# Mutations in a minibinder against type 1 fimbrial protein

The starting design is a 67-residue minibinder that lays a single strand between two strands of its target, type 1 fimbrial protein.

Target sequence: MKKIIVLAVSLAGYASLGTANAASTGQIQFVGEITGATCNATVNGTSNATVTLPTVSNSQLQSAGNTAGKTSFTIELSECTALGAMTQGSAFFESGSAVNIATGRLKNTAPTNAASNVTLQLRDASSDAAIKVGDSTQTTSNTYVNLPTTAGGKAQLPYTVEYYAENAVTAGKVNSSVVYSIQYK

Starting binder sequence: QEFDSKTAIIFFYAFVLDDGDGNGDSDSDSDRDSDSDSDRRRRRAEEEFEAYMSEQRSEFERQRARQ

A model of the two together, with the target as the first chain:
């Protein structure tokens, strides 16, 4: 009794996956630069400050795009070192868990009794342009100021924050936060 | 364009009230002081914000330490 040679079955080794995977390829180029330049940055005289918005009625915030409670704050730069050839600075508001990536607005992260459908909009106070937090457009759209070059000199970066209605806002707490760094040119 | 390696955090505290068009009573018990009820909610919110801020500051510092 001759066993048929199983070698004819080994043809399946180069089968025969008839599906071509037309993999699209693309490349993302990451470009950036870190400096040894640094300034001391404070808001209301501290590095980890609180900005308090006025209490508002939700009657002002019943439709998407309504705003209220526009409040100014200033990031103050001082004691700048190792600037080299750089003469200007601006804030870069970083993405994070409190940031809606699509809109760049700050989410309400209050843990209890949170107001619904409300975010916080940051703006450049000089231009009144909306700041898209976490977005690289801040490298060109945010206002730059001249950096202090003398001992005791200060520079000020003016911003505003306001309630922004994503839809009809409900009453409650609004808490949020944003991380920032200083960008130089 | 160059970036500073130092970061800082800003906390935002805010509160939204009802417009006040509800019933004439400010809550389910007798209407004794609707301004006092609003003030209690605000003070409670401030206390809860301190706890929130403390937690967020701790998380921020942990993330910085890992860098």
């Amino acid at each position: 009794m001759k066993k048929i040679i199983v070698l004819a079955v080994s043809l399946a080794g180069y089968a025969s996956l008839g599906t071509a995977n037309a993999a699209s390829t693309g490349q993302i180029q990451f470009v950036g630069e870190i400096t040894g330049a640094t300034c001391n940055a404070t808001v209301n005289g501290t590095s980890n400050a609180t900005v308090t918005l006025p209490t508002v009625s939700n009657s002002q915030l019943q439709s998407a795009g309504n705003t209220a409670g526009k409040t100014s704050f200033t990031i103050e730069l001082s004691e700048c070192t190792a600037l080299g050839a750089m003469t200007q600075g601006s804030a870069f508001f970083e993405s994070g868990s409190a940031v809606n990536i699509a809109t760049g607005r700050l989410k309400n992260t209050a843990p209890t009794n949170a107001a619904s459908n409300v975010t916080l909009q940051l703006r450049d106070a000089s231009s009144d342009a909306a700041i898209k937090v976490g977005d690289s457009t801040q490298t060109t759209s945010n206002t730059y100021v001249n950096l202090p070059t003398t001992a005791g000199g200060k520079a000020q970066l003016p911003y505003t924050v306001e309630y922004y209605a994503e839809n009809a806002v409900t009453a409650g707490k609004v808490n949020s936060s944003v991380v920032y760094s200083i960008q130089y040119k | 364009q160059e970036f500073d390696s130092k970061t800082a955090i800003i906390f935002f505290y805010a509160f939204v009230l009802d417009d006040g068009d509800g019933n004439g009573d400010s809550d389910s018990d007798s209407d004794r002081d609707s301004d006092s009820d609003s003030d209690r909610r605000r003070r409670r919110a401030e206390e809860e914000f301190e706890a929130y801020m403390s937690e967020q500051r701790s998380e921020f510092e942990r993330q910085r330490a890992r860098q």

The binder strand, Ala8 to Val16, makes backbone hydrogen bonds with target Ala49 to Val56 on one side and Gly172 to Tyr180 on the other. Flanking loops extend the interface, and a binder helix rests against target Thr109, Lys173 and Asn175. All structures and outcomes here are computed predictions, plausible but untested by experiment.

## Glutamate in place of Phe12

Binder Phe12 sits among target Val51, Phe73, Leu106, Leu120, Leu122, Val161 and Val178. With glutamate here, the variant is predicted to bind worse than the starting design. No reliable placement emerges, probably because burying a charge in this hydrophobic pocket is costly.

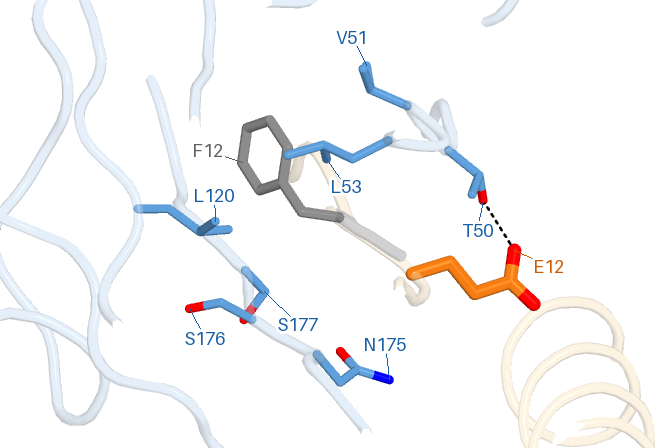
Glutamate (orange) in place of binder Phe12 (gray), with target Val51, Leu120 and Ser176 (blue). In every panel, a dashed line is a polar contact in that particular model; the text follows the consensus of the predictions, so the two can differ.

## Tyrosine in place of Phe15

Binder Phe15 lies against target Thr55, Gly172 and Lys173. Tyrosine is computed to be strongly favorable, and this variant becomes the current lead. The contacts are unchanged and do not explain the gain, though a hydroxyl may suit these fairly polar surroundings.

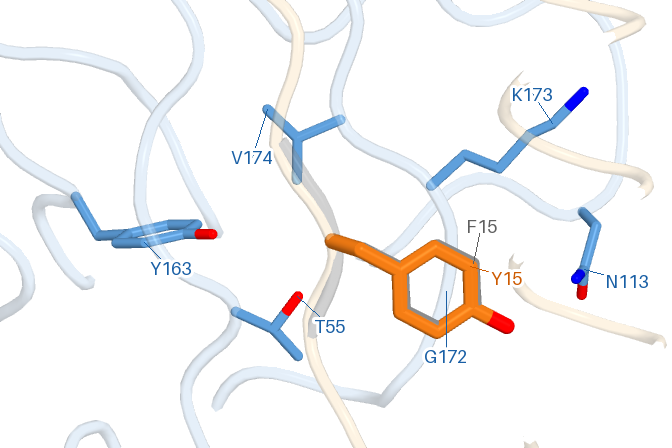
Tyrosine in place of binder Phe15, with target Thr55, Asn113 and Lys173.

## Isoleucine in place of Phe3

Binder Phe3 touches target Phe92 and Gln183, and its backbone bonds to Glu33 and Thr35. The isoleucine variant is less likely to bind, by the model. The new residue holds no consistent contact, and binder Asp4 and Lys6 lose hydrogen bonds to target Cys39, suggesting that the loop loosens in this background.

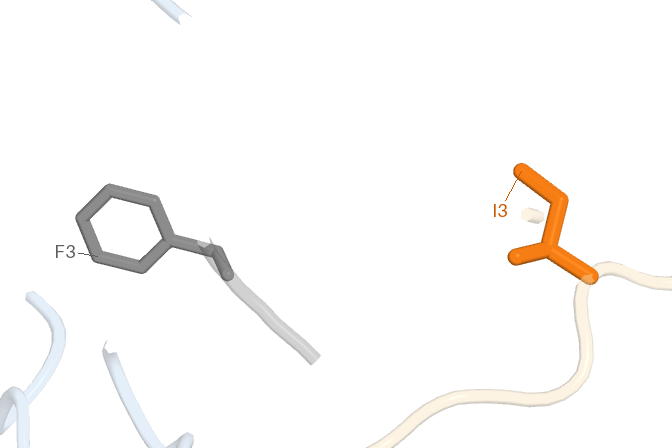
Isoleucine in place of binder Phe3, with the earlier binder overlaid on the new pose.

## Valine in place of Tyr13

Binder Tyr13 pairs through its backbone with target Val51 and Leu53. Valine is computed to be unfavorable. It keeps those bonds and touches target Thr50, while binder Phe12 trades target Ser177 for Leu53. These small shifts offer no clear explanation.

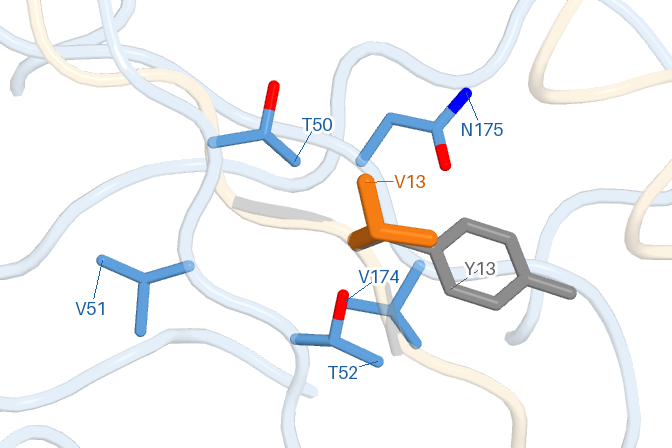
Valine in place of binder Tyr13, with target Thr50, Val51 and Thr52.

## Tyrosine in place of Asp19

In the loop after the strand, binder Asp19 hydrogen-bonds to target Ser57 and Ser59. Predicted binding is about the same with tyrosine. Both bonds disappear, so they seem dispensable, while a backbone bond to target Asn58 and contact with Ser59 remain.

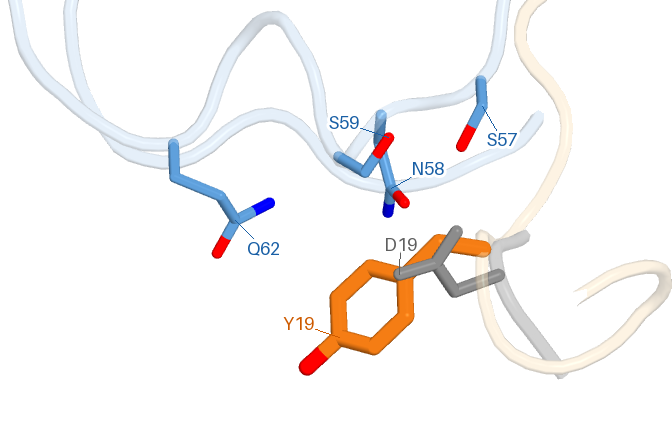
Tyrosine in place of binder Asp19, with target Ser57, Asn58 and Ser59.

## Tryptophan in place of Phe12

Binder Phe12 occupies the pocket lined by target Phe73, Leu120 and Val178. The tryptophan variant is predicted to bind far worse than the current lead. The model cannot place it with confidence, plausibly because the double ring is too large for the pocket.

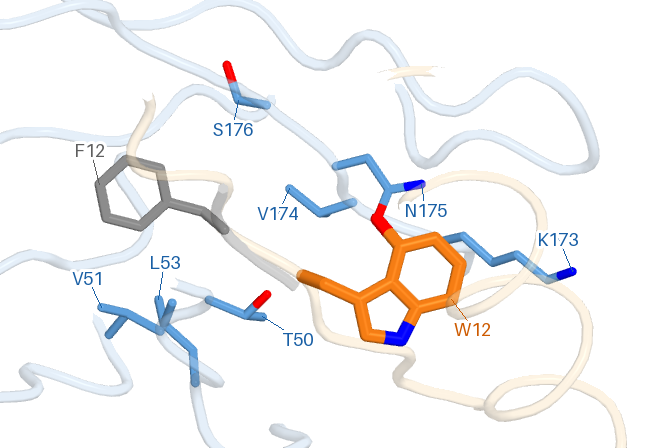
Tryptophan in place of binder Phe12, with target Val51, Leu53 and Ser176.

## Histidine in place of Ala8

Binder Ala8 touches target Tyr180 and pairs with its backbone. Histidine makes the design more likely to bind, by the model, and is carried forward. It retains these interactions and reaches target Ala41, while the binder's N-terminal loop gains contacts with target Val31, Gly32 and Glu33 but loses a hydrogen bond to Thr35. The larger side chain may seat this end of the strand more firmly.

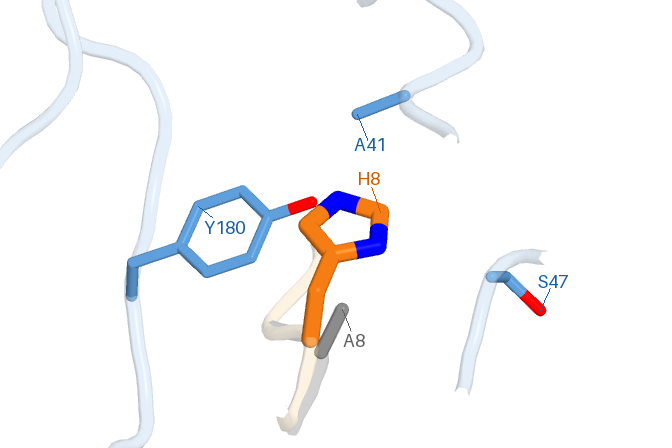
Histidine in place of binder Ala8, with target Ala41, Ser47 and Tyr180.

## Isoleucine in place of Phe3, with His8 present

Binder Phe3 now contacts target Ile28, Val31, Gly32, Phe92 and Gln183. Here isoleucine is computed to be roughly neutral. It keeps the backbone bonds and still touches target Val31, Gly32 and Gln183. Binder His8 may steady the region enough to make the ring unnecessary.

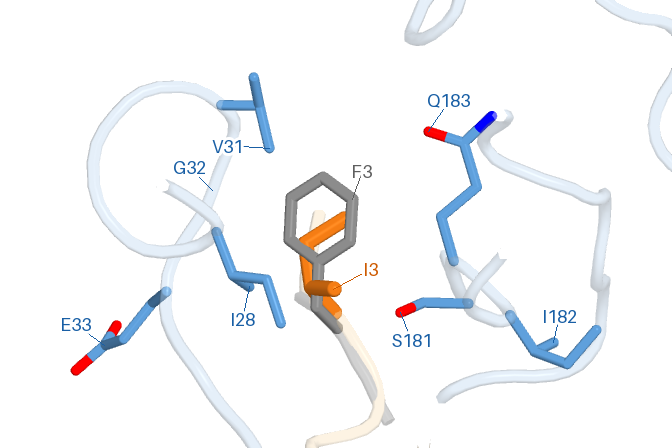
Isoleucine in place of binder Phe3, with target Val31, Gly32 and Gln183.

## Aspartate in place of Lys6 and phenylalanine in place of His8

Binder Lys6 hydrogen-bonds to target Thr38, and binder His8 meets target Ala41 and Tyr180. The double variant is predicted to bind worse. Phenylalanine preserves the histidine's contacts, but aspartate only grazes the target, and binder Gln1 loses its hold on target Glu33, Thr139 and Tyr144. Either mutation could be responsible.

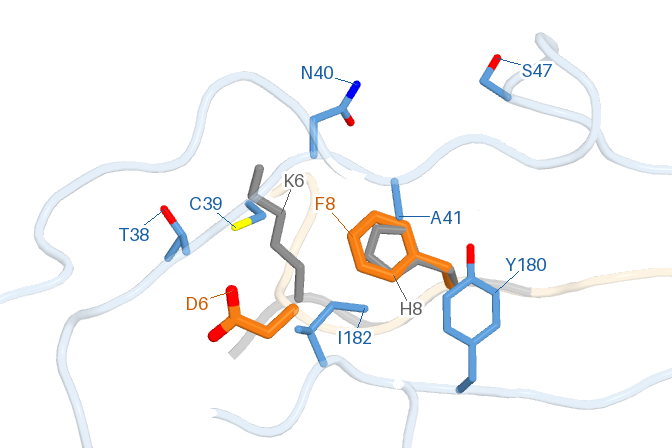
Aspartate and phenylalanine in place of binder Lys6 and His8, with target Thr38, Ala41 and Tyr180.

## Glycine in place of His8

The ring of binder His8 rests against target Ala41 and Tyr180. By the model, the glycine variant is far less likely to bind. Only the backbone pairing survives here, and binder Gln1 and Phe3 also shed contacts. Lost packing and glycine's flexibility probably both unsettle the strand.

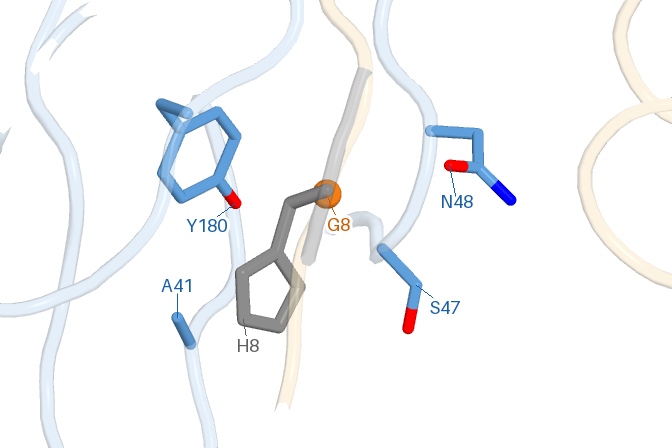
Glycine in place of binder His8, with target Ala41 and Tyr180.

## Lysine in place of Ser5 and tryptophan in place of Tyr52

Binder Ser5 skims target Ile34 and Thr35, while Tyr52, on the binder helix, hydrogen-bonds to target Thr109 and touches Asn175 and Ser176. The pair is computed to be favorable, and both mutations join the current lead. Lysine remains peripheral, whereas tryptophan exchanges target Thr109 for Pro111. Aromatic rings sit well against proline, which may help, but neither mutation is tested alone.

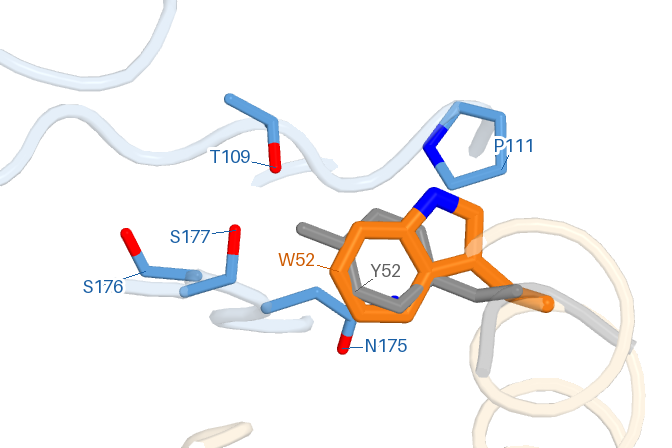
Tryptophan in place of binder Tyr52, with target Thr109, Pro111 and Asn175.

## Lysine in place of Tyr13 and methionine in place of Leu17

Binder Tyr13 supplies backbone bonds to target Val51 and Leu53, and binder Leu17 leans on target Thr55. Together the mutations leave predicted binding about level. Lysine adds contact with target Thr52 and methionine with Ser57. Both keep their backbone bonds, which may matter more than these additions.

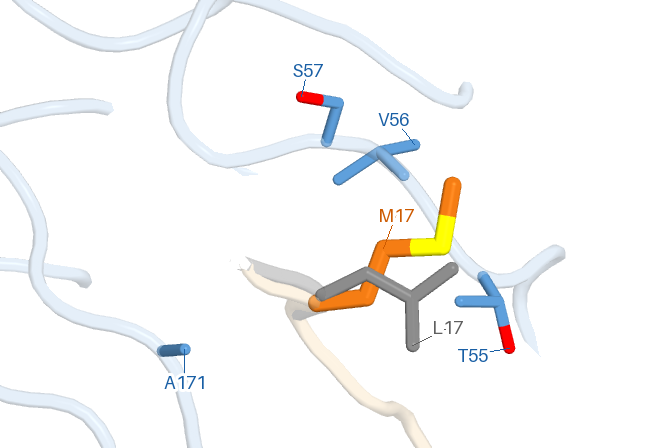
Methionine in place of binder Leu17, with target Thr55, Val56 and Ser57.

## Methionine in place of Ile9 and glutamate in place of Ala45

Binder Ile9 lies over target Ser177 and Val179, and binder Ala45 abuts target Lys173. This combination is computed to be strongly unfavorable. Methionine makes only glancing contact, glutamate finds no stable partner, and binder Val16 and Met53 lose target Ala115 and Thr50, respectively. The strand may need a branched residue, or the helix a small one; the two effects cannot be separated.

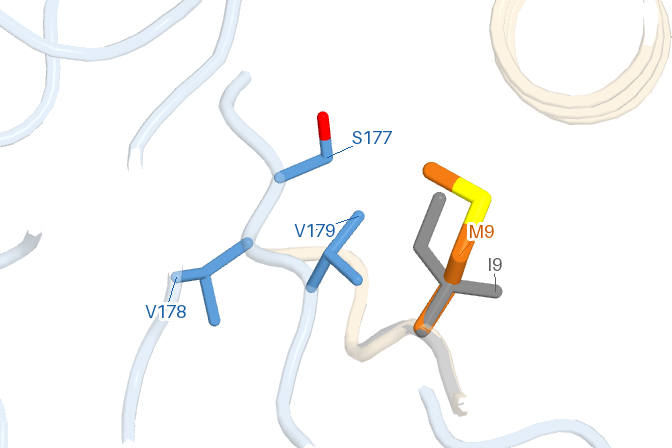
Methionine in place of binder Ile9, with target Ser177, Val178 and Val179.

## Aspartate in place of Glu48

Binder Glu48 forms a salt bridge with target Lys173. The aspartate variant is about as likely to bind as the current lead, by the model. The bridge persists, suggesting that the flexible lysine accommodates either acid.

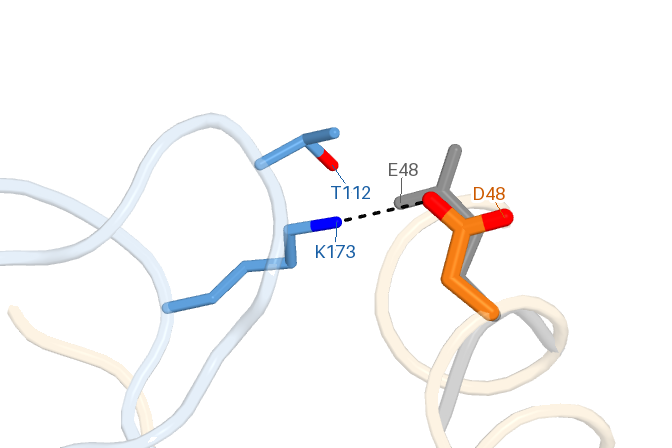
Aspartate in place of binder Glu48, with target Thr112 and Lys173.

## Lysine in place of Tyr13

Binder Tyr13 engages target Val51 and Leu53 through its backbone. Lysine alone is computed to make little difference. It maintains the pairing and touches target Thr52. An aromatic ring therefore seems optional, although the valine result shows that side-chain identity can matter.

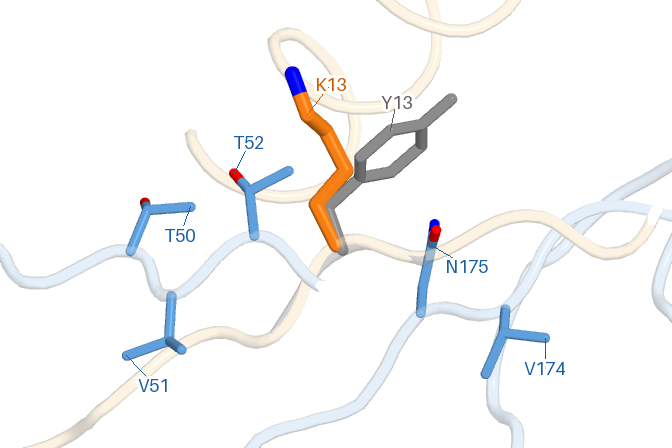
Lysine in place of binder Tyr13, with target Val51 and Thr52.

## Isoleucine in place of Phe3 and methionine in place of Leu17

Binder Phe3 contacts target Val31, Gly32, Phe92 and Gln183, and binder Leu17 contacts target Thr55. The variant is predicted to bind about as well as the current lead. Isoleucine meets target Ile5 and Gln183, and methionine stays on Thr55. Preserved backbone bonds at both sites may account for the tolerance.

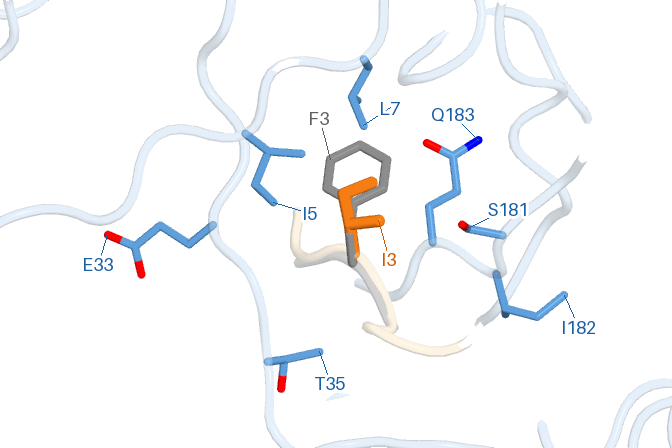
Isoleucine in place of binder Phe3, with target Ile5, Glu33 and Gln183.

## Isoleucine in place of Phe12

Binder Phe12 reaches across its pocket to target residues including Val51, Phe73, Leu106 and Leu120. With isoleucine, the computed likelihood of binding hardly moves. Only contact with target Leu120 and the backbone bond to Ser176 remain. The pocket apparently accepts a smaller hydrophobic residue more readily than a larger or charged one.

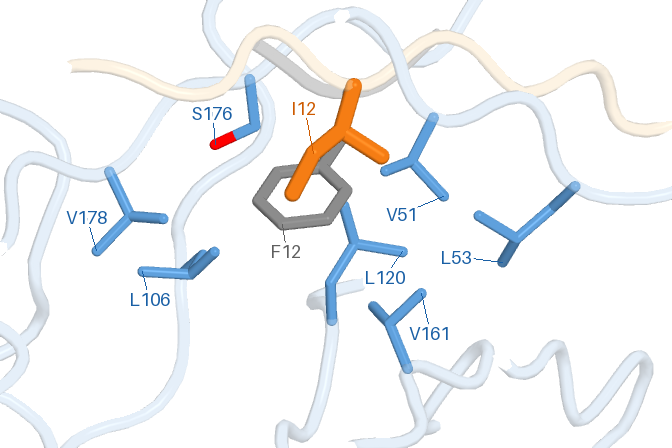
Isoleucine in place of binder Phe12, with target Val51, Leu106 and Leu120.

## Serine in place of Arg57

On the binder helix, Arg57 lies alongside target Asn48. Serine is computed to be about neutral. It hydrogen-bonds to the same asparagine, perhaps replacing one modest interaction with another.

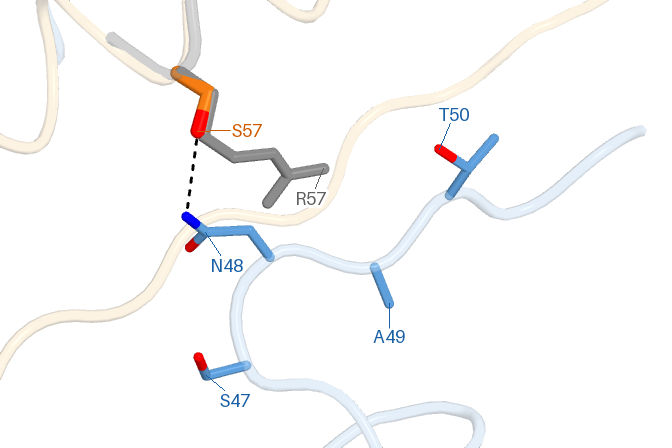
Serine in place of binder Arg57, with target Ser47, Asn48 and Thr50.

## The final design and what the target favors

The best design carries lysine in place of Ser5, histidine in place of Ala8, tyrosine in place of Phe15 and tryptophan in place of Tyr52. It is predicted to bind far better than the starting design, with a confidently modelled interface.

Final binder sequence: QEFDKKTHIIFFYAYVLDDGDGNGDSDSDSDRDSDSDSDRRRRRAEEEFEAWMSEQRSEFERQRARQ

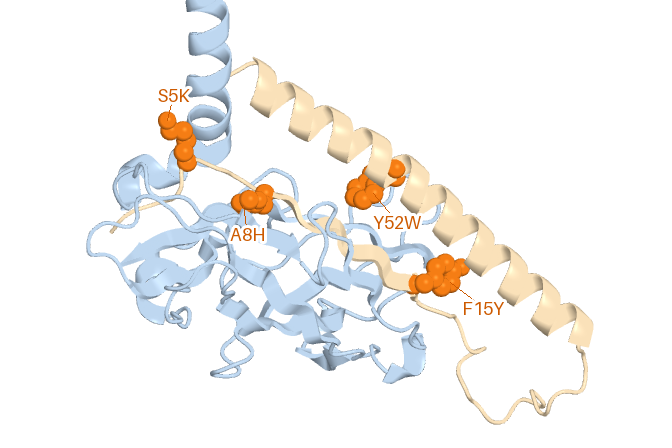
The final complex, with the target pale blue, the binder pale orange and the mutated side chains as orange spheres.

The predictions favor a binder strand that pairs with the target along both edges and directs Ile10, Phe12, Ala14 and Val16 toward hydrophobic residues. Of these, only position 12 is varied, and it suits phenylalanine or isoleucine. Tyrosine is preferred to phenylalanine at binder position 15, and histidine to smaller residues at position 8. On the helix, either acid at position 48 pairs with target Lys173, and Trp52 is favored in combination with the loop's Lys5. Binder positions 17, 19 and 57 tolerate the mutations tried, as does position 3 once His8 is present.

In the binder, the predictions argue against glutamate or tryptophan at position 12, glycine at 8 and valine at 13. They also disfavor combining Asp6 with Phe8, and especially Met9 with Glu45.